User: The target is the ribosomal protein L7Ae-like RNA K-turn-binding protein from Pectinatus. How does this 94-residue minibinder sit on it?

Target: MLDNKQQRLANLLSMASRANKIISGDFAISKAVAAGGVKLLLVAGDIASSTSLEYREIASKYRIPLIILEIDKHNLGYCIGKNERAAVAVCDEGFAEALKKILE

Starting binder: SIFDKIADAISKGNPASFLGYFILLADDDITDSDLDSIVEAISSLSKESIKEFADALKDFLSLFDDDDGDSFNKTFPKPKKSGEKLLDKLEKKL

Backbone model:
């Protein structure tokens, strides 16, 4: 069961997804990052170290804020209406700022 | 400031960024004076733009009546209340 902070995170991600401001999937995220529309990367807490490193390198290269979440990939996918997701890209500045604030 | 970011999102006609910043602001206790300032800023736009902001707000509020609405009501009660007030004020401008 998620605590209050993580439940607020999940609900805000759900809001952003319904507003079509969330991209998920490795190929779709890479494409969106190269196009320059990604404002925040969120990475599930239970992914392999090599996969986590790849997202950290992409975030560093394109100067995108990245946060490693406490929730696992199952819960991350669930909150956006999908199966397991290792990472999600937030493509809106307002939602990205609200998410960062919750995660402080 | 968050007010500066809200004003910027309004002036650029960006309802999604406005909504994200509004949720952040309203979660920390927004005053009626703050709501009136936001209404004034949105009301200076074209009627088409006012409707875009109202529609985005309406979509946000619909989440509270959805299948998952109980969870949203528990986690974002203040943004819900402030959003309902804001939508009412905006619809009077249309």
């Amino acid at each position: 069961m998620l605590d209050n902070k993580q439940q607020r995170l999940a609900n805000l991600l759900s809001m952003a997804s319904r507003a079509n401001k969330i991209i998920s999937g490795d190929f779709a995220i890479s494409k969106a990052v190269a196009a320059g529309g990604v404002k925040l990367l969120l990475v599930a807490g239970d992914i392999a170290s090599s996969t986590s490193l790849e997202y950290r390198e992409i975030a560093s290269k394109y100067r995108i804020p990245l946060i490693i979440l406490e929730i696992d990939k199952h819960n991350l996918g669930y909150c956006i209406g999908k199966n397991e997701r290792a990472a999600v890209a937030v493509c809106d500045e307002g939602f990205a700022e609200a998410l960062k604030k919750i995660l402080e | 400031s968050i007010f500066d970011k809200i004003a910027d999102a309004i002036s650029k006609g960006n309802p999604a960024s406005f909504l994200g910043y509004f949720i952040l602001l309203a979660d920390d206790d927004i005053t009626d004076s703050d709501l009136d300032s936001i209404v004034e800023a949105i009301s200076s736009l074209s009627k088409e733009s006012i409707k875009e902001f109202a529609d985005a707000l309406k979509d946000f509020l619909s989440l509270f009546d959805d299948d998952d609405g109980d969870s949203f009501n528990k986690t974002f009660p203040k943004p819900k209340k402030s959003g309902e007030k804001l939508l009412d004020k905006l619809e009077k401008k249309l």

Model: All structures and outcomes here are computed, and none is measured. The binder's second helix lies against the target from Asp92 to Lys101. Its fourth and fifth helices and nearby loops meet the target helix carrying Gln7, Arg8, Asn11, Met15 and Arg18. Each variant is compared with its parent, the best design so far.

User: What happens with tyrosine in place of Ala16, aspartate in place of Gly20 and tyrosine in place of Ser71?

Model: In the second helix, Ala16 touches target Lys21, and Gly20 grazes target Gly94, Phe95 and Ala98. Ser71, in the fifth, hydrogen-bonds to target Gln7 and Asn11. The modelled interface deteriorates sharply, and no reliable pose emerges. The larger side chains may crowd the target, but their effects cannot be separated.

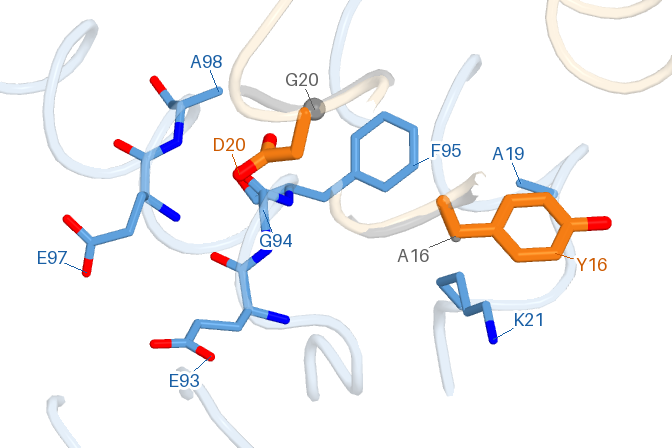
Tyrosine in place of Ala16 and aspartate in place of Gly20 are overlaid on the parent's pose near target Lys21, Gly94 and Phe95, with old side chains gray, new ones orange and target residues blue. In every panel, a dashed line is a polar contact in that particular model; the text follows the consensus of the predictions, so the two can differ.

User: And glutamine in place of Leu63?

Model: Leu63, in the fourth helix, rests against target Met15 and Arg18. The substitution is predicted to be helpful and is carried forward. Glutamine keeps both contacts, while binder Asp59 gains a salt bridge to Arg18 and binder Ile23 meets target Leu12. Binder Ser17 loses its hydrogen bond to target Gly94. A polar side chain may suit the charged arginine's surroundings better than leucine does.

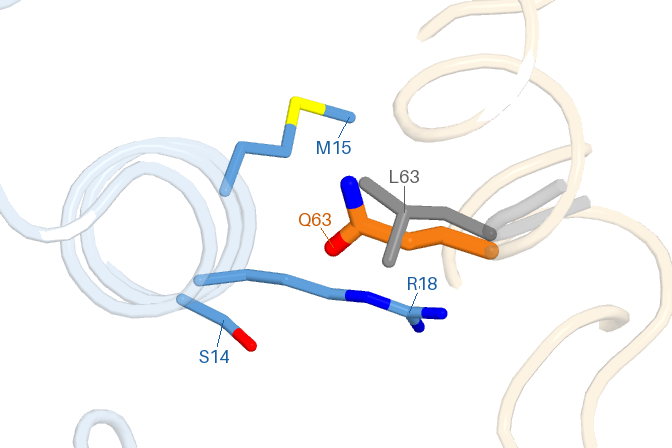
Glutamine in place of Leu63 is shown with target Ser14, Met15 and Arg18.

User: What about phenylalanine in place of Leu19?

Model: Leu19 sits in the second helix against target Phe95. This variant underperforms badly in silico. The new ring only brushes Phe95, and binder Ser17 loses its backbone hydrogen bond to target Asp92. The rigid ring probably fits poorly here, despite being hydrophobic like leucine.

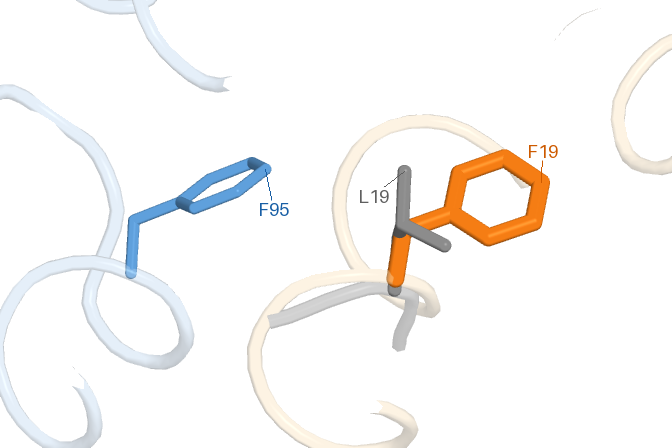
Phenylalanine in place of Leu19 appears beside target Phe95.

User: How about alanine in place of Ser17, asparagine in place of Asp66 and alanine in place of Phe72?

Model: Ser17, in the second helix, hydrogen-bonds to target Asp92, and loop residue Asp66 pairs with target Arg18. Phe72, in the fifth helix, covers target Asn11 and Met15. The combination is predicted to be very harmful, leaving the binder's placement uncertain. Removing a hydroxyl, a charge and a ring plausibly undermines several patches at once.

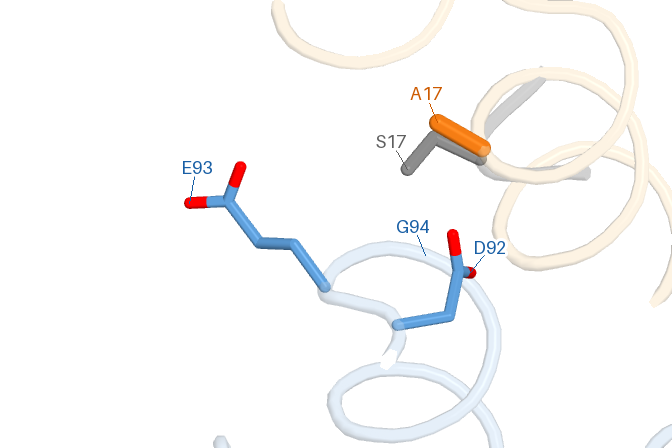
Alanine in place of Ser17 is overlaid on the parent's pose near target Asp92, Glu93 and Gly94.

User: What does asparagine in place of Thr75 do?

Model: Thr75, in the fifth helix, lies against target Gln7 and Arg8 and hydrogen-bonds to target Arg8 and Asn11. The modelled interface deteriorates. Asparagine preserves those bonds but loses the Gln7 contact, and binder Ser71 also stops bonding to Gln7. Threonine's branched shape may help seat this helix.

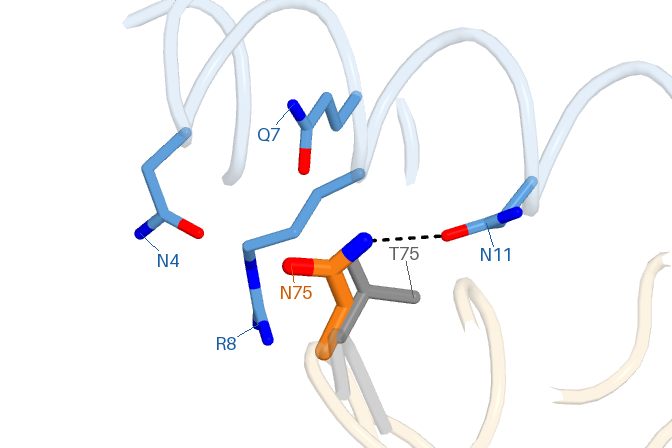
Asparagine in place of Thr75 is shown with target Gln7, Arg8 and Asn11.

User: And isoleucine in place of Leu24?

Model: In the parent's second helix, Leu24 touches target Glu97, Ala98 and Lys101. The variant outperforms in silico and becomes the parent. Isoleucine keeps Glu97 and Ala98 but leaves Lys101, while binder Ser17 regains its bond to the backbone of target Gly94. The different branching may let the helix settle more comfortably.

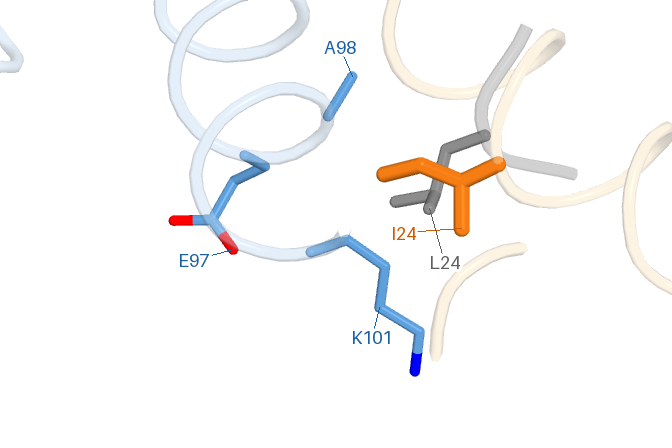
Isoleucine in place of Leu24 appears with target Glu97, Ala98 and Lys101.

User: What about glutamate in place of Asp28, glutamate in place of Lys51 and threonine in place of Ala56?

Model: Asp28 is in the second helix and the others are in the fourth, none in steady contact with the target. The modelled interface improves, and all three are kept. The new residues make no lasting contact either, though binder Phe76 recovers a contact with target Asn11. The contacts do not readily explain the gain or single out a substitution.

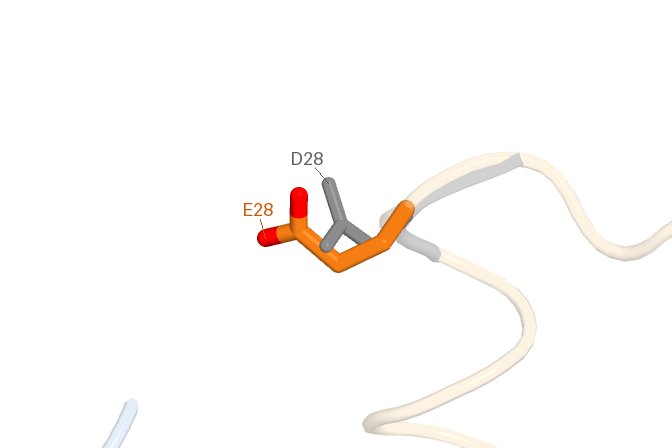
Glutamate in place of Asp28 is shown with no target residue near enough to draw.

User: How does histidine in place of Phe72 fare?

Model: The parent's ring lies over target Asn11 and Met15. This substitution is predicted to be very harmful. Histidine only skims target Gln7, and binder Gln63 and Asp66 both lose target Arg18. A smaller, more polar ring is probably a poor partner for methionine.

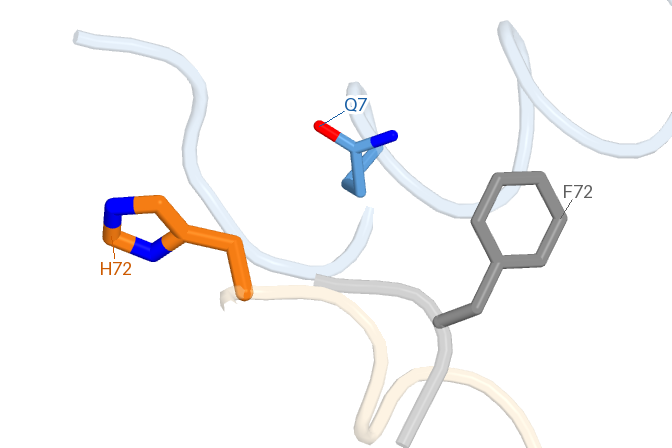
Histidine in place of Phe72 appears near target Gln7, with the parent overlaid on the variant's pose.

User: And leucine in place of Ile24, glutamate in place of Asp27 and isoleucine in place of Phe72?

Model: Ile24 meets target Glu97 and Ala98, Asp27 in the same helix forms a salt bridge with target Arg8, and Phe72 touches target Asn11 and Met15. In silico, the variant underperforms by a wide margin. Leu24 adds target Lys101 and Glu27 keeps the bridge, but Ile72 misses Met15. That gap and the reversal of a helpful substitution may both contribute.

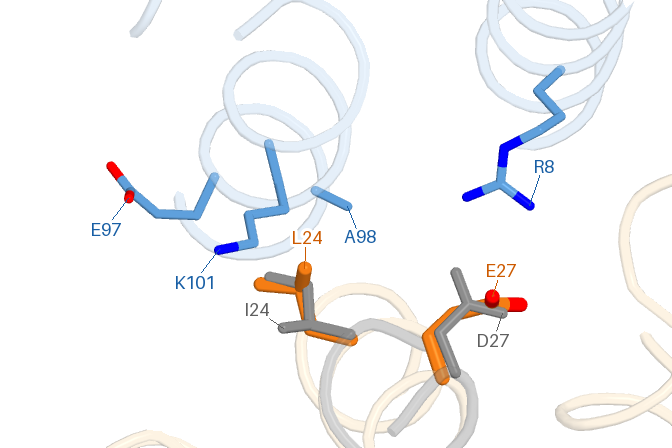
Leucine in place of Ile24 and glutamate in place of Asp27 are shown with target Arg8, Glu97, Ala98 and Lys101.

User: What happens with aspartate in place of Phe76?

Model: Phe76 extends from a loop onto target Arg8, Asn11 and Met15. The modelled interface deteriorates severely, with no dependable pose. Although Arg8 is nearby, a short, charged side chain probably cannot replace the ring's broad nonpolar surface.

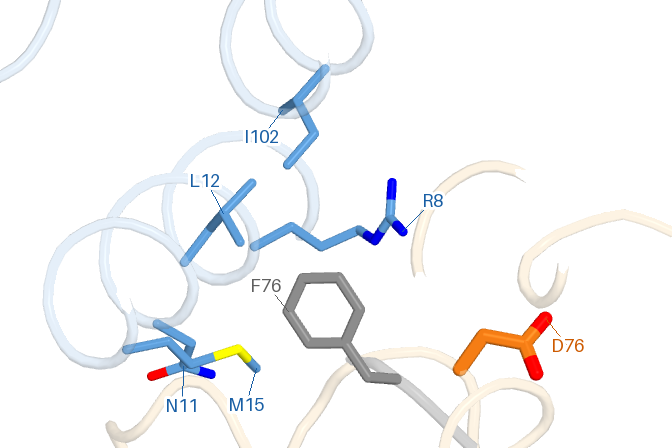
Aspartate in place of Phe76 is overlaid on the parent's pose near target Arg8, Asn11 and Met15.

User: What about glutamate in place of Asp27 alone?

Model: Asp27 pairs with target Arg8. The substitution is predicted to be harmless but brings no clear gain, so the parent stays. Glutamate makes the same salt bridge, suggesting that either length serves. It is therefore an unlikely cause of the loss in the earlier variant containing it.

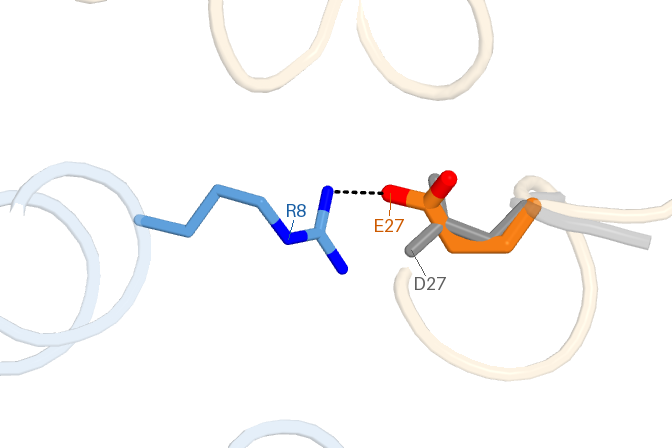
Glutamate in place of Asp27 appears beside target Arg8.

User: And leucine in place of Ala16?

Model: Ala16 now nestles against target Lys21 and Phe95. The variant underperforms in silico. Leucine keeps Lys21 but trades Phe95 for target Ala19, and binder Asp59 loses its bridge to target Arg18. The added bulk may nudge the binder aside.

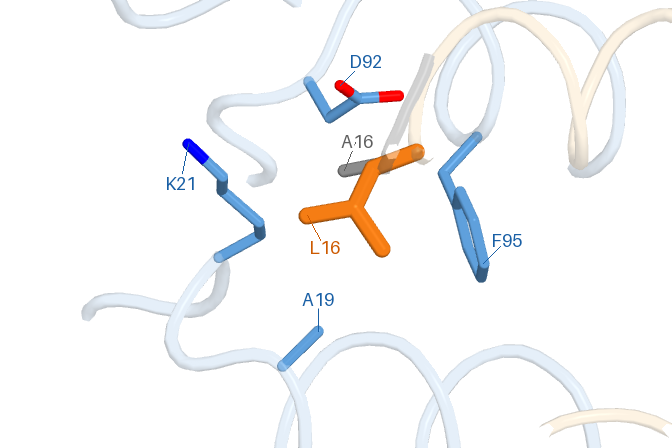
Leucine in place of Ala16 is shown with target Ala19, Lys21 and Phe95.

User: What does serine in place of Gln63 do?

Model: Gln63 leans on target Met15 and Arg18. The modelled interface holds about steady, and glutamine stays. Serine hydrogen-bonds to Arg18 while binder Ile23 reaches Met15, which may offset the lost packing.

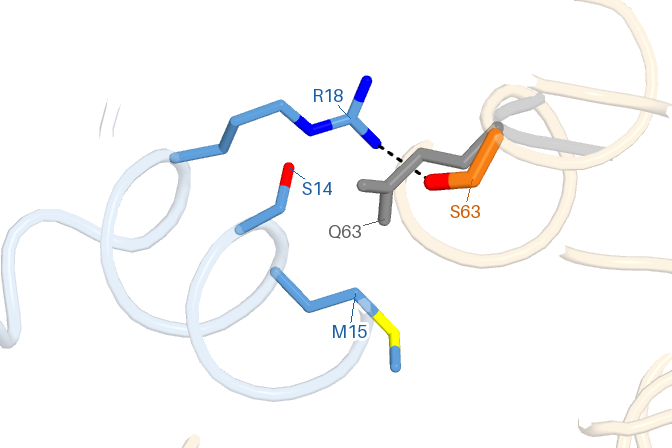
Serine in place of Gln63 appears with target Ser14, Met15 and Arg18.

User: How about glutamine in place of Asn14, leucine in place of Phe72 and glutamine in place of Phe76?

Model: Loop residue Asn14 just reaches target Asp92. Both phenylalanines contact target Asn11 and Met15, and Phe76 also meets target Arg8. Together the substitutions are predicted to be very harmful, and no convincing arrangement emerges. Losing both rings is a likely cause, though no substitution is isolated here.

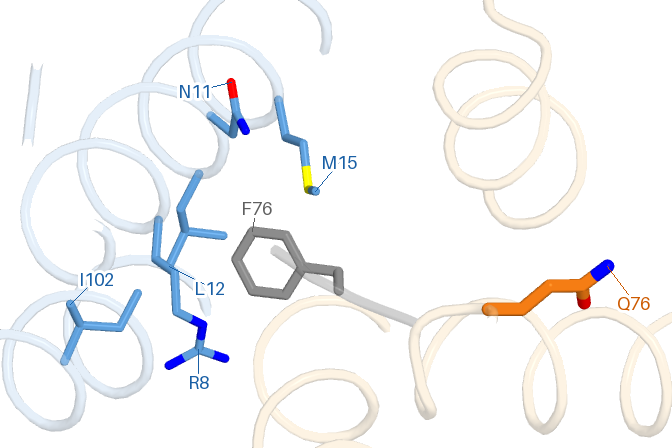
Glutamine in place of Phe76 is overlaid on the parent's pose near target Arg8, Asn11 and Met15.

User: And phenylalanine in place of Gly20, phenylalanine in place of Gln63 and leucine in place of Phe72?

Model: Gly20 lightly touches target Gly94, Phe95 and Ala98. Gln63 and Phe72 share target Met15, and meet target Arg18 and Asn11 respectively. The variant underperforms heavily in silico and cannot be placed with confidence. A ring at position 20 may clash with the target helix, but the other substitutions could also matter.

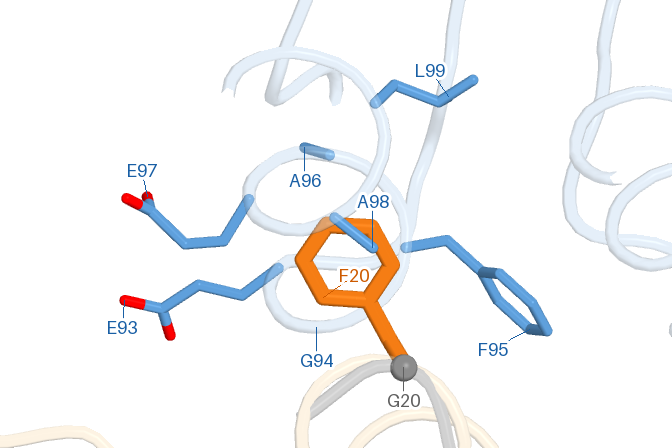
Phenylalanine in place of Gly20 is overlaid on the parent's pose near target Gly94, Phe95 and Ala98.

User: What happens with arginine in place of Phe72?

Model: This again replaces the ring against target Asn11 and Met15. The modelled interface deteriorates greatly. Arginine makes only glancing contact with target Gln7 and Asn11, and binder Gln63 and Asp66 let go of target Arg18. Like histidine and isoleucine, it misses Met15, which suggests that phenylalanine's shape and nonpolar character both count.

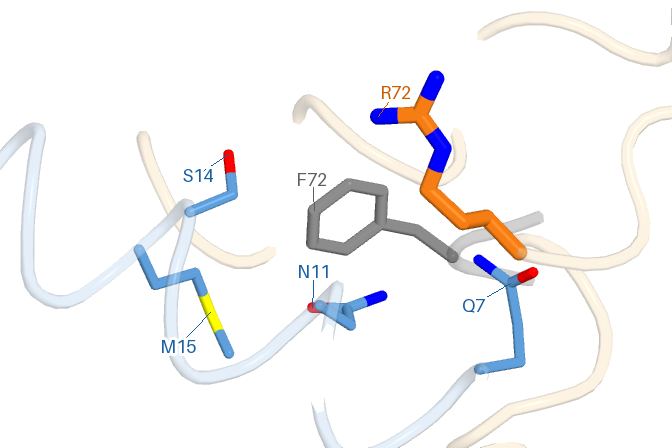
Arginine in place of Phe72 is shown with target Gln7, Asn11 and Met15.

User: What about leucine in place of Ser17, lysine in place of Ile24 and tyrosine in place of Phe60?

Model: Ser17 hydrogen-bonds to target Asp92 and Gly94, Ile24 touches target Glu97 and Ala98, and Phe60, in the fourth helix, rests on target Met15. The set is predicted to be very harmful and yields no trustworthy pose. Leucine lacks serine's hydroxyl, and the other substitutions may bury polar groups, so any could be responsible.

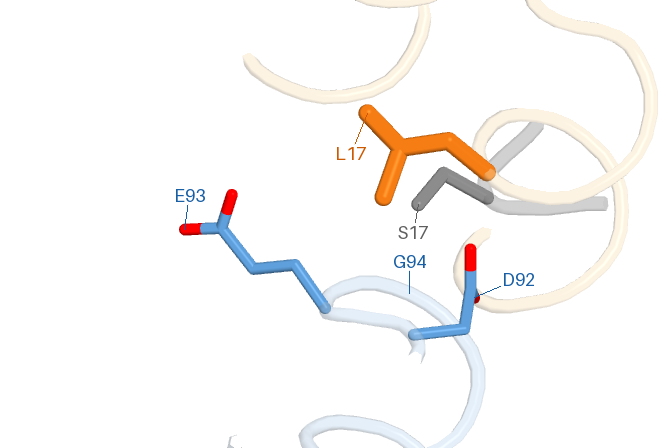
Leucine in place of Ser17 is overlaid on the parent's pose near target Asp92, Glu93 and Gly94.

User: Which design is best overall?

Model: It carries glutamine in place of Leu63, isoleucine in place of Leu24, glutamate in place of both Asp28 and Lys51, and threonine in place of Ala56. It far outperforms the start in silico, and its interface is predicted with confidence.

Final binder: SIFDKIADAISKGNPASFLGYFIILADEDITDSDLDSIVEAISSLSKESIEEFADTLKDFLSQFDDDDGDSFNKTFPKPKKSGEKLLDKLEKKL

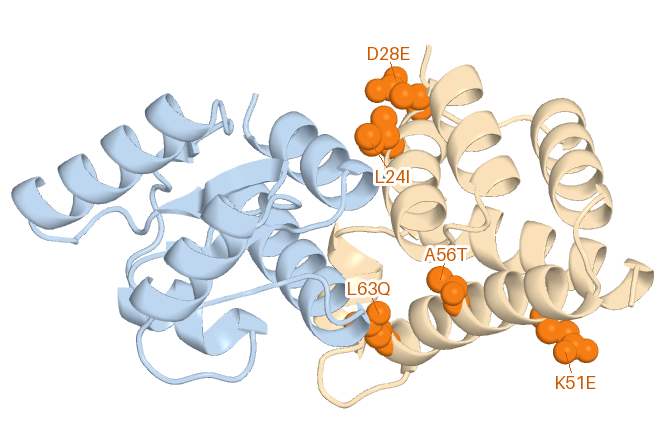
The final complex shows the target in pale blue and the binder in pale orange, with side chains that differ from the start as orange spheres.

User: What does this target want from a binder?

Model: The predictions favor nonpolar cover for target Met15 from binder Phe72 and Phe76, alongside Phe60, which is never varied alone. Near target Arg18, they favor glutamine or serine at binder position 63, with binder Asp59 and Asp66 supplying salt bridges. Target Arg8 accepts either acidic residue at binder position 27, and threonine is preferred to asparagine at 75.

Along the binder's second helix, the predictions favor a close fit: small Ala16 and aliphatic Leu19 against target Phe95, and Ile24 against target Glu97 and Ala98. Binder Ser17, Gly20 and Ser71 seem worth keeping, though that evidence comes only from combined substitutions. The predictions argue against extra bulk at binder positions 16 and 19, and against polar or charged replacements for the rings at 72 and 76.